# Editing a minibinder against a bacterial rhodanese domain-containing protein

The target is a rhodanese domain-containing protein from bacteria.

Target sequence: MSNFLFVLSKDDNEALTRCCQFAKIAHSKGHHVDMFFIDGGVAWANKKRDFDTKTVTGDCPNDYLPYIVENEIKIGICTPCAKNRNMDEAKFFSNMQLDGGPHLIDMATEAKVFNF

Starting binder: LKHIIRRLNRIAEAIEDAAIEATAEVAEELKKAGYGKEGEELKLETIRAIHQIVREIRRILAKIAHN

Predicted structure:
């Protein structure tokens, strides 16, 4: 069992899709998984967005994101990033919480980190 | 057992959405009554509480799913 941390920094459909895909894979293999959205990545903290747009490989965020939400895989949402983009906490999925850089670094200290 | 857990996850999601919608309606009524600041505070705290309840329910469902 290892600790994995998947960080999403881009408002990009393919980046979200890969981030969620590998978070699901790591979790399904029995590893501990945390996720964190920073910068443009916080735009995906909105359950009213489109999660069905296909990537060039034919998959989409909704192929993986339901697993992440249903297993309550924690997603930290960068507070200043979200505040400056007027993100609406009412539109967060239940596994999403406002968080900050100090906690991100604490998690990264004990995890294998992937950036998207 | 999978179909039961899938049904319970859908129920949890529906309850979450309905509760958040109702909370937004109450906050809007408070704003119209001159309590806009208090309405936003109530909305935010209630949404966070709803998310916490849903997290606990889903945590239990995940334990059962991995049994």
């Amino acid at each position: 069992m290892s600790n994995f941390l998947f960080v999403l920094s881009k408002d990009d459909n393919e980046a979200l899709t890969r981030c969620c895909q590998f978070a699901k894979i790591a979790h399904s293999k029995g590893h501990h998984v945390d996720m964190f959205f920073i910068d443009g990545g916080v735009a995906w903290a909105n359950k009213k967005r489109d999660f069905d747009t296909k990537t060039v490989t034919g998959d989409c965020p909704n192929d993986y994101l339901p697993y992440i939400v249903e297993n309550e895989i924690k997603i930290g949402i960068c507070t200043p990033c979200a505040k400056n983009r007027n993100m609406d906490e009412a539109k967060f999925f239940s596994n999403m919480q406002l968080d900050g850089g100090p906690h991100l670094i604490d998690m990264a200290t004990e995890a294998k980190v992937f950036n998207f | 057992l999978k179909h039961i857990i899938r049904r319970l996850n859908r129920i949890a999601e529906a309850i979450e959405d309905a509760a958040i919608e109702a909370t937004a309606e109450v906050a809007e009524e408070l704003k119209k009554a001159g309590y806009g600041k208090e309405g936003e505070e109530l909305k935010l705290e209630t949404i966070r509480a709803i998310h916490q309840i849903v997290r606990e329910i889903r945590r239990i469902l995940a334990k059962i799913a991995h049994n």

All structures and outcomes here are computed predictions about the interface, and none has been checked by experiment.

## Mutant 1: E16K

E16K, in the binder's first helix, is predicted to be severely damaging. In the parent sequence, meaning the best design so far, Glu16 forms a salt bridge with target Lys47. The mutant has no reliable bound model, plausibly because the edit turns an attraction into a repulsion. It is discarded.

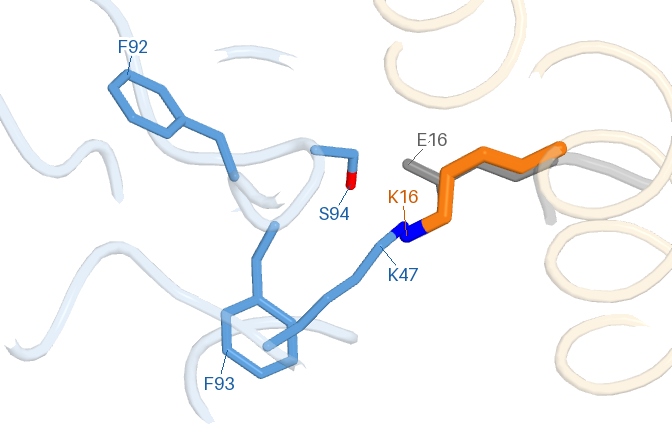
E16K overlaid on the parent pose, with the old side chain gray, the new one orange, and target Lys47, Phe92, Phe93 and Ser94 blue. In every panel, a dashed line is a polar contact in that particular model; the text counts only contacts that most of the models share.

## Mutant 2: H51K

H51K, in the second helix, ranks far worse than the parent sequence and is dropped. Binder His51 hydrogen-bonds to the backbone of target Phe92 and rests against Phe92 and Ser94. With lysine, the binder's placement becomes uncertain. A flexible chain may be unable to replace a compact ring that combines packing with a directed hydrogen bond.

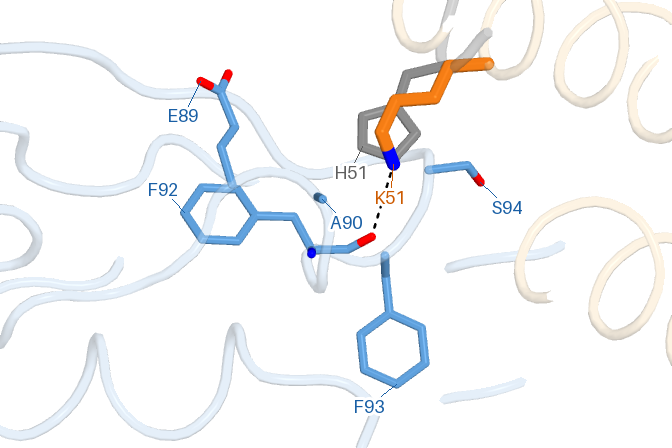
H51K beside target Glu89, Ala90, Phe92, Phe93 and Ser94.

## Mutant 3: R55N

With R55N, the design is predicted to bind far worse, so the parent sequence stands. From helix 2, Arg55 lies against target Glu72 and Gln97 and hydrogen-bonds to the Ser94 backbone. No convincing complex emerges for the mutant. Asparagine is also polar, but probably lacks the reach for these contacts.

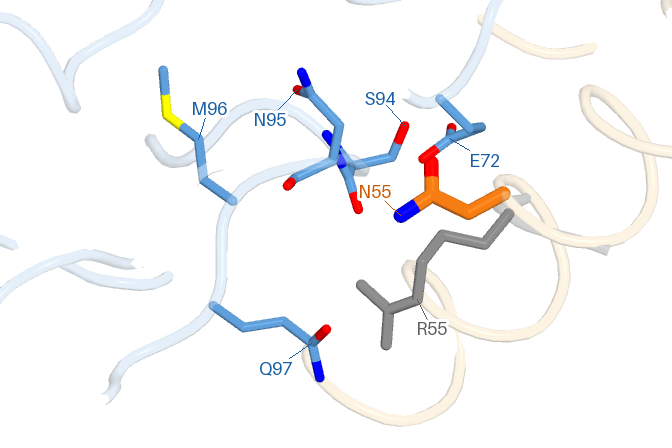
R55N laid onto the parent pose, near target Glu72, Ser94 and Gln97.

## Mutant 4: L44I, R48M and R55L

Together, L44I, R48M and R55L are expected to give a much weaker binder, and none is kept. All lie in helix 2. Binder Leu44 and Arg48 both contact target Glu89, the arginine adding a salt bridge, while Arg55 bonds to the target's Ser94 backbone. Methionine and leucine cannot replace those polar interactions, which may explain why the mutant docks unreliably, though no single edit can be blamed.

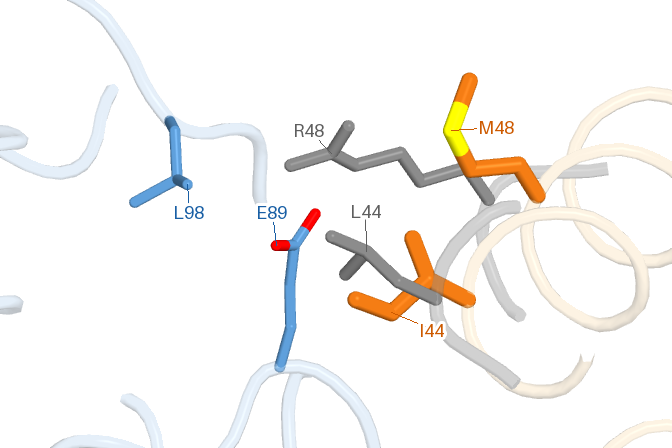
R48M and L44I superimposed on the parent pose, with target Glu89 and Leu98.

## Mutant 5: R58Y

R58Y is predicted to be very harmful and is set aside. Arg58, in helix 2, nestles against target Val69, Glu70 and Glu72, forms a salt bridge with Glu72 and hydrogen-bonds to Ser94. The mutant cannot be placed with confidence. A rigid, neutral ring seems a poor match for this acidic patch.

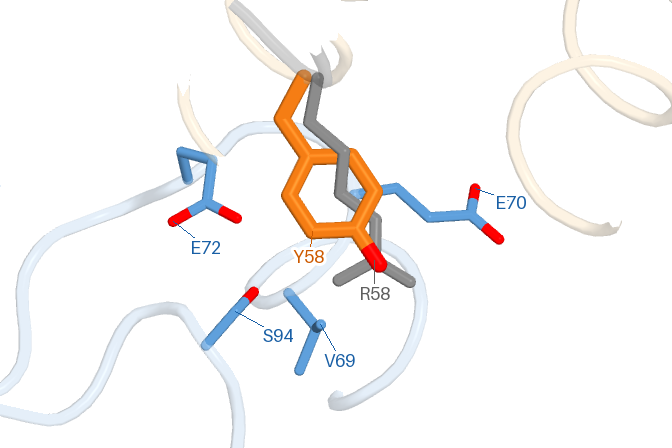
R58Y on the parent pose, among target Val69, Glu70, Glu72 and Ser94.

## Mutant 6: I47V

I47V is predicted to be advantageous and enters the parent sequence. Binder Ile47, in helix 2, sits against target Ala90, and valine keeps that contact. Both are hydrophobic and beta-branched, but valine is one carbon smaller. It may fit more comfortably, although the unchanged contact does not explain the gain.

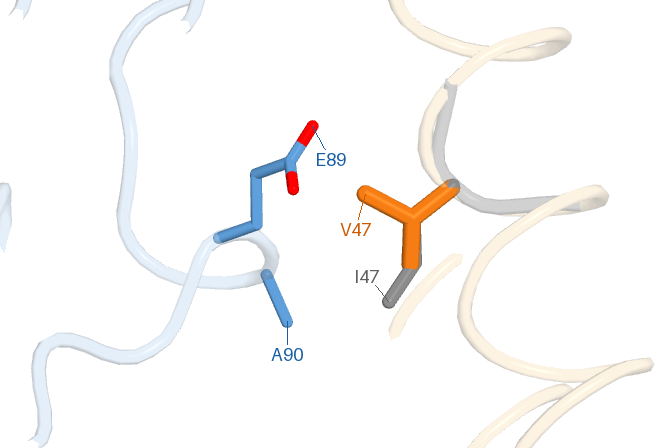
I47V next to target Glu89 and Ala90.

## Mutant 7: L44K

L44K ranks far worse than the new parent sequence and is not retained. Leu44, in helix 2, leans on target Glu89, so a lysine might seem to offer a salt bridge. Instead, no dependable binding mode is found. The contacts do not say why, but a nearby opposite charge evidently does not guarantee a useful pairing.

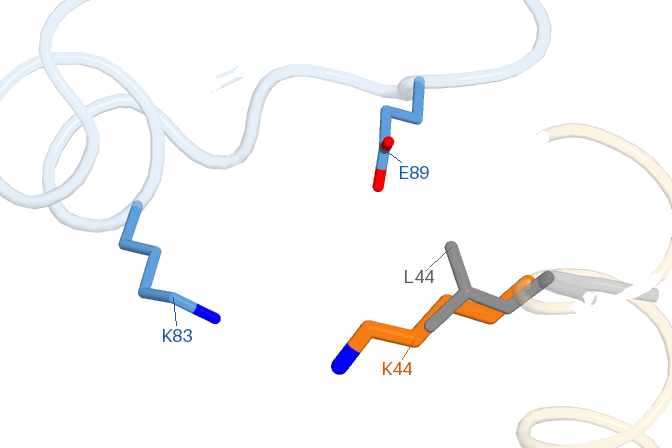
L44K with target Lys83 and Glu89.

## Mutant 8: E16V, K43E and R58Q

The combination of E16V, K43E and R58Q is predicted to bind far worse and is rejected. It removes two salt bridges, from binder Glu16 to target Lys47 and from binder Arg58 to target Glu72. It also puts a negative charge in helix 2 where Lys43 grazes target Asp88 and Ala90. Any of these changes could account for the poorly defined complex.

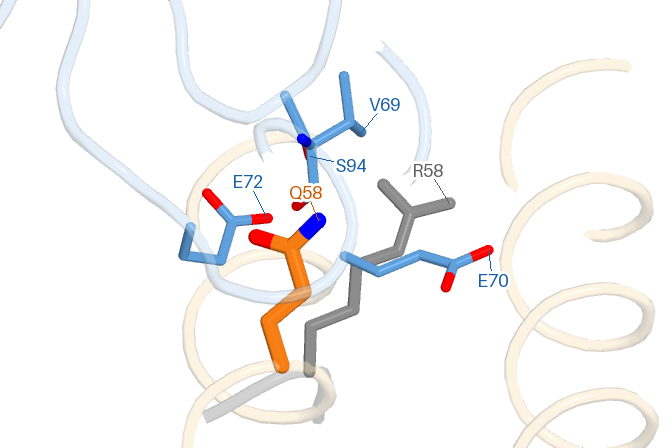
R58Q overlaid on the parent pose, with target Val69, Glu70, Glu72 and Ser94.

## Mutant 9: I20N

I20N is predicted to be highly damaging, so isoleucine stays. Ile20, in helix 1, only brushes target Ala90, yet the mutant has no trustworthy bound arrangement. So light a contact hardly explains the loss. Asparagine is polar and a poor helix former, and it may unsettle the binder's own fold.

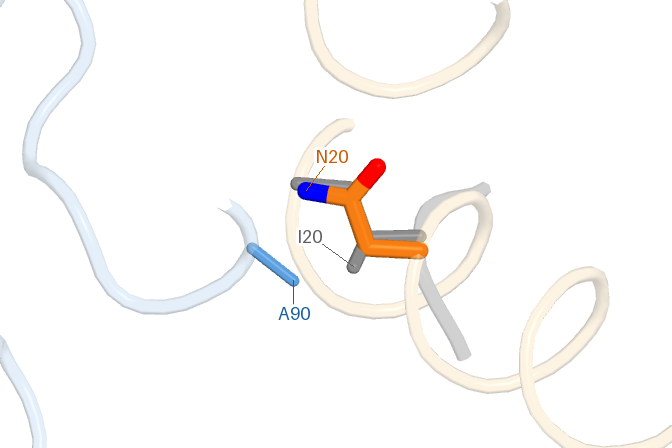
I20N near target Ala90.

## Mutant 10: H66S

H66S is predicted to be tolerated, ranking about level with the parent sequence, which stays unchanged. His66, at the end of helix 2, hydrogen-bonds to target Asn71 in the starting design but only skims it in the current parent. Serine makes no lasting target contact, suggesting that this position contributes little.

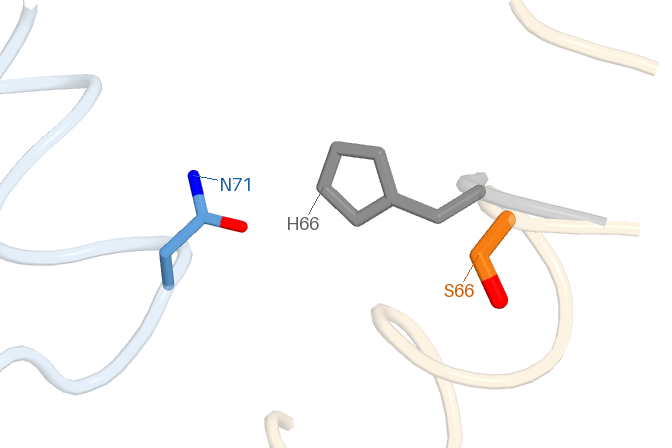
H66S with target Asn71.

## Mutant 11: N9D, R55K and A62L

The mutant carrying N9D, R55K and A62L is expected to be a far weaker binder and is discarded. In the parent sequence, Asn9 in helix 1 touches target Glu70. In helix 2, Arg55 engages target Glu72, Ser94 and Gln97, and Ala62 just reaches target Asn71. The mutant's placement is unresolved. Aspartate may repel Glu70, and lysine keeps arginine's charge without its flat hydrogen-bonding group, but the three effects cannot be separated.

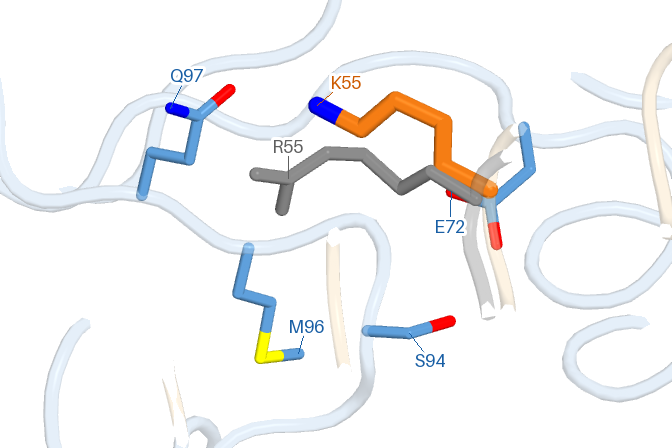
R55K laid onto the parent pose, with target Glu72, Ser94, Met96 and Gln97.

## Mutant 12: H51F

H51F is predicted to be strongly harmful, and histidine remains. Phenylalanine preserves a ring but cannot make binder His51's hydrogen bond to the target Phe92 backbone, and no credible complex results. Taken with H51K, this suggests that the site needs ring shape and polarity in the same side chain.

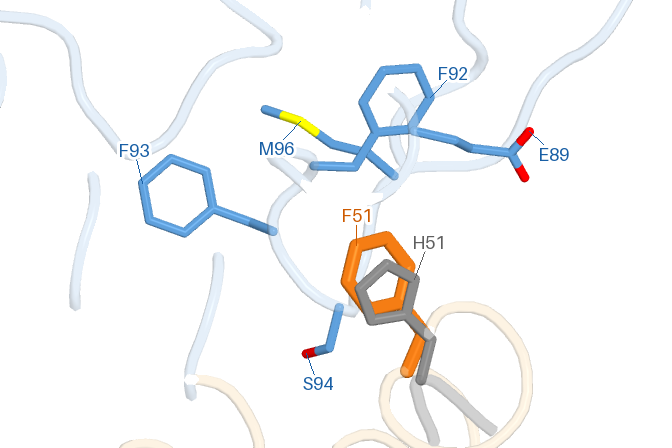
H51F superimposed on the parent pose, near target Phe92, Phe93 and Ser94.

## Mutant 13: K43R

K43R is predicted to be helpful and joins I47V in the parent sequence. Where binder Lys43 has only a glancing contact with target Asp88 and Ala90, arginine forms a salt bridge with Asp88. Its longer reach and broad charged tip probably make the pairing easier. Binder Leu44 and Arg48 lose their packing against target Glu89, but the Arg48 salt bridge survives.

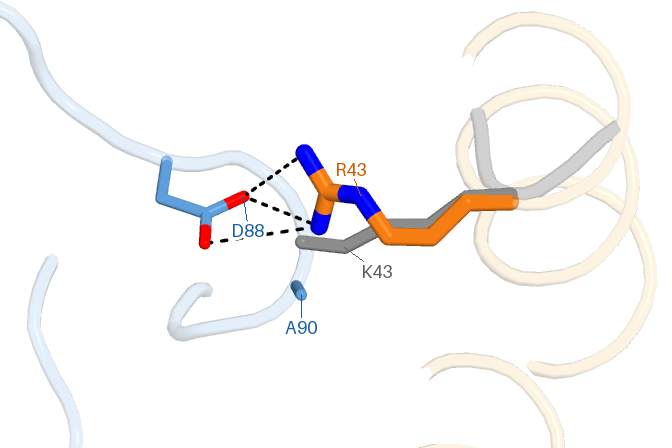
K43R beside target Asp88 and Ala90.

## Mutant 14: N9H, A12L and A62K

With N9H, A12L and A62K, the design is predicted to bind better, and all three edits are carried forward. Unlike the short alanine, Lys62 lies against target Asn71 and hydrogen-bonds to its backbone. In helix 1, His9 keeps the contact with target Glu70, and position 12 still has no steady target partner.

Elsewhere, binder Arg10 gains a salt bridge with target Glu70, and binder Arg58 regains contact with target Val69, while binder Glu13 comes close to the like-charged Glu70. Lys62 is a plausible contributor, but no edit is tested alone.

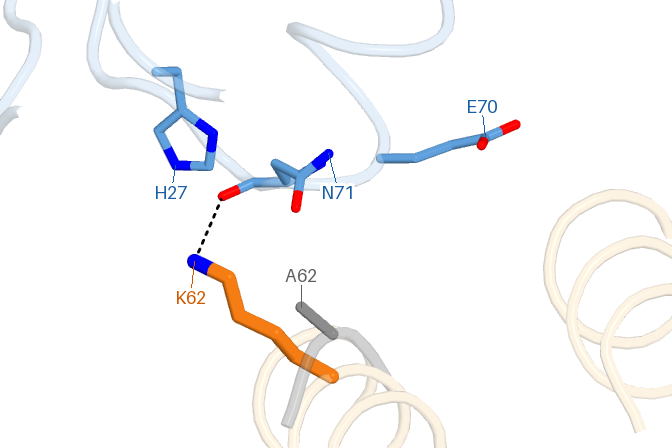
A62K with target His27, Glu70 and Asn71.

## Mutant 15: R55Y

R55Y ranks worse than the updated parent sequence and is dropped. Tyrosine still rests on target Glu72 but loses arginine's hydrogen bond to the Ser94 backbone. Binder His51 also loses its bond to target Phe92, and binder Ile20 its packing against target Ala90. The ring apparently supplies bulk while disturbing the fit nearby.

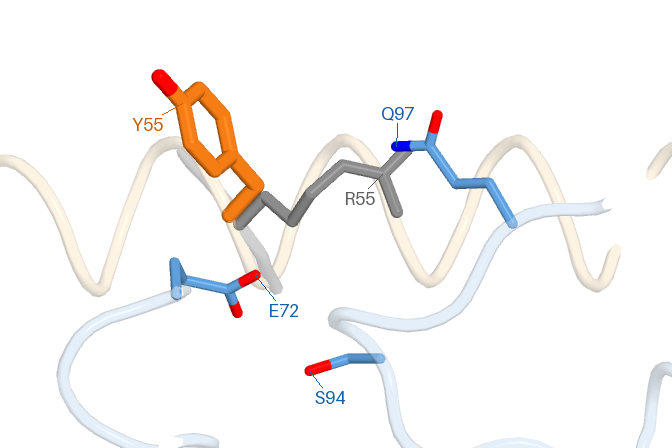
R55Y among target Glu72, Ser94 and Gln97.

## Mutant 16: R48L

R48L is expected to make a much weaker binder and is not adopted. Leucine exchanges the salt bridge to target Glu89 for simple packing. Binder Leu44 gains contacts with target Glu89 and Ala90, as does binder Arg55 with target Ser94. In helix 1, however, Arg10 loses its bridge to target Glu70, Glu13 no longer sits near that residue, and Ile20 stops packing against target Ala90. The added packing seems unable to repay the lost charge pairs.

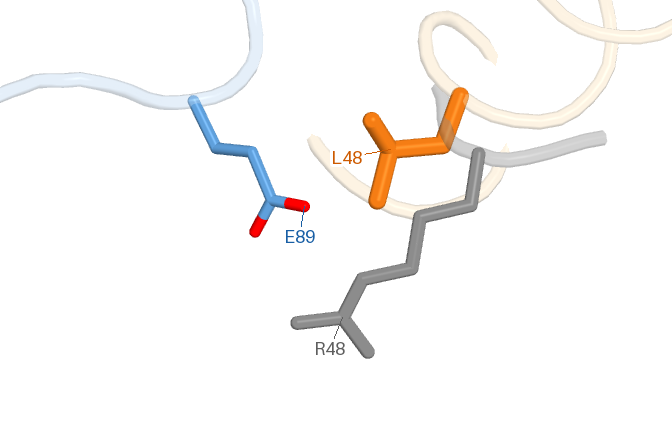
R48L next to target Glu89.

## What this target wants from a binder

The best design overall is mutant 14, which carries N9H, A12L, K43R, I47V and A62K and is predicted to bind far better than the starting design.

Final binder: LKHIIRRLHRILEAIEDAAIEATAEVAEELKKAGYGKEGEELRLETVRAIHQIVREIRRILKKIAHN

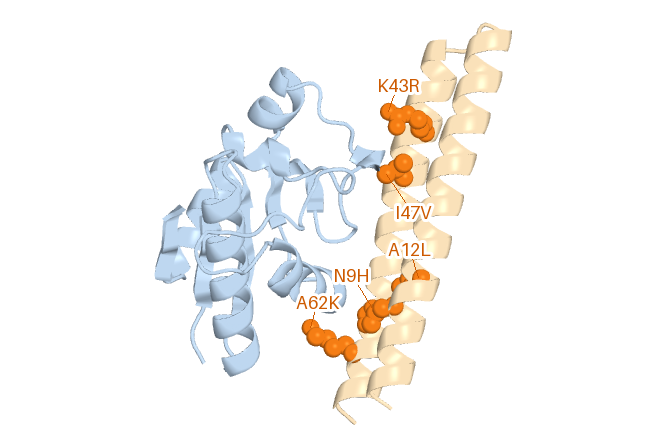
The final complex, with the target pale blue, the binder pale orange and the side chains that differ from the start as orange spheres.

The predictions favor a second helix that presents arginines to the target's acidic residues: Arg43 to Asp88, Arg48 to Glu89, and Arg58 to Glu72. They also favor side chains that hydrogen-bond to the target backbone, with histidine at binder position 51 for Phe92, arginine at 55 for Ser94, and possibly lysine at 62 for Asn71. On helix 1, acidic Glu16 and Asp17 meet target Lys47, while Arg10 pairs with target Glu70. Of these three binder residues, only Glu16 is probed by an edit.

Near target Ala90, the models prefer hydrophobic binder residues, valine at 47 and isoleucine at 20, whereas position 66 at the binder's tip accepts serine. They disfavor reversing the charge at 16, placing asparagine at 20 or lysine at 44, and trading the polar interactions at 48, 51, 55 or 58 for hydrophobic or aromatic bulk.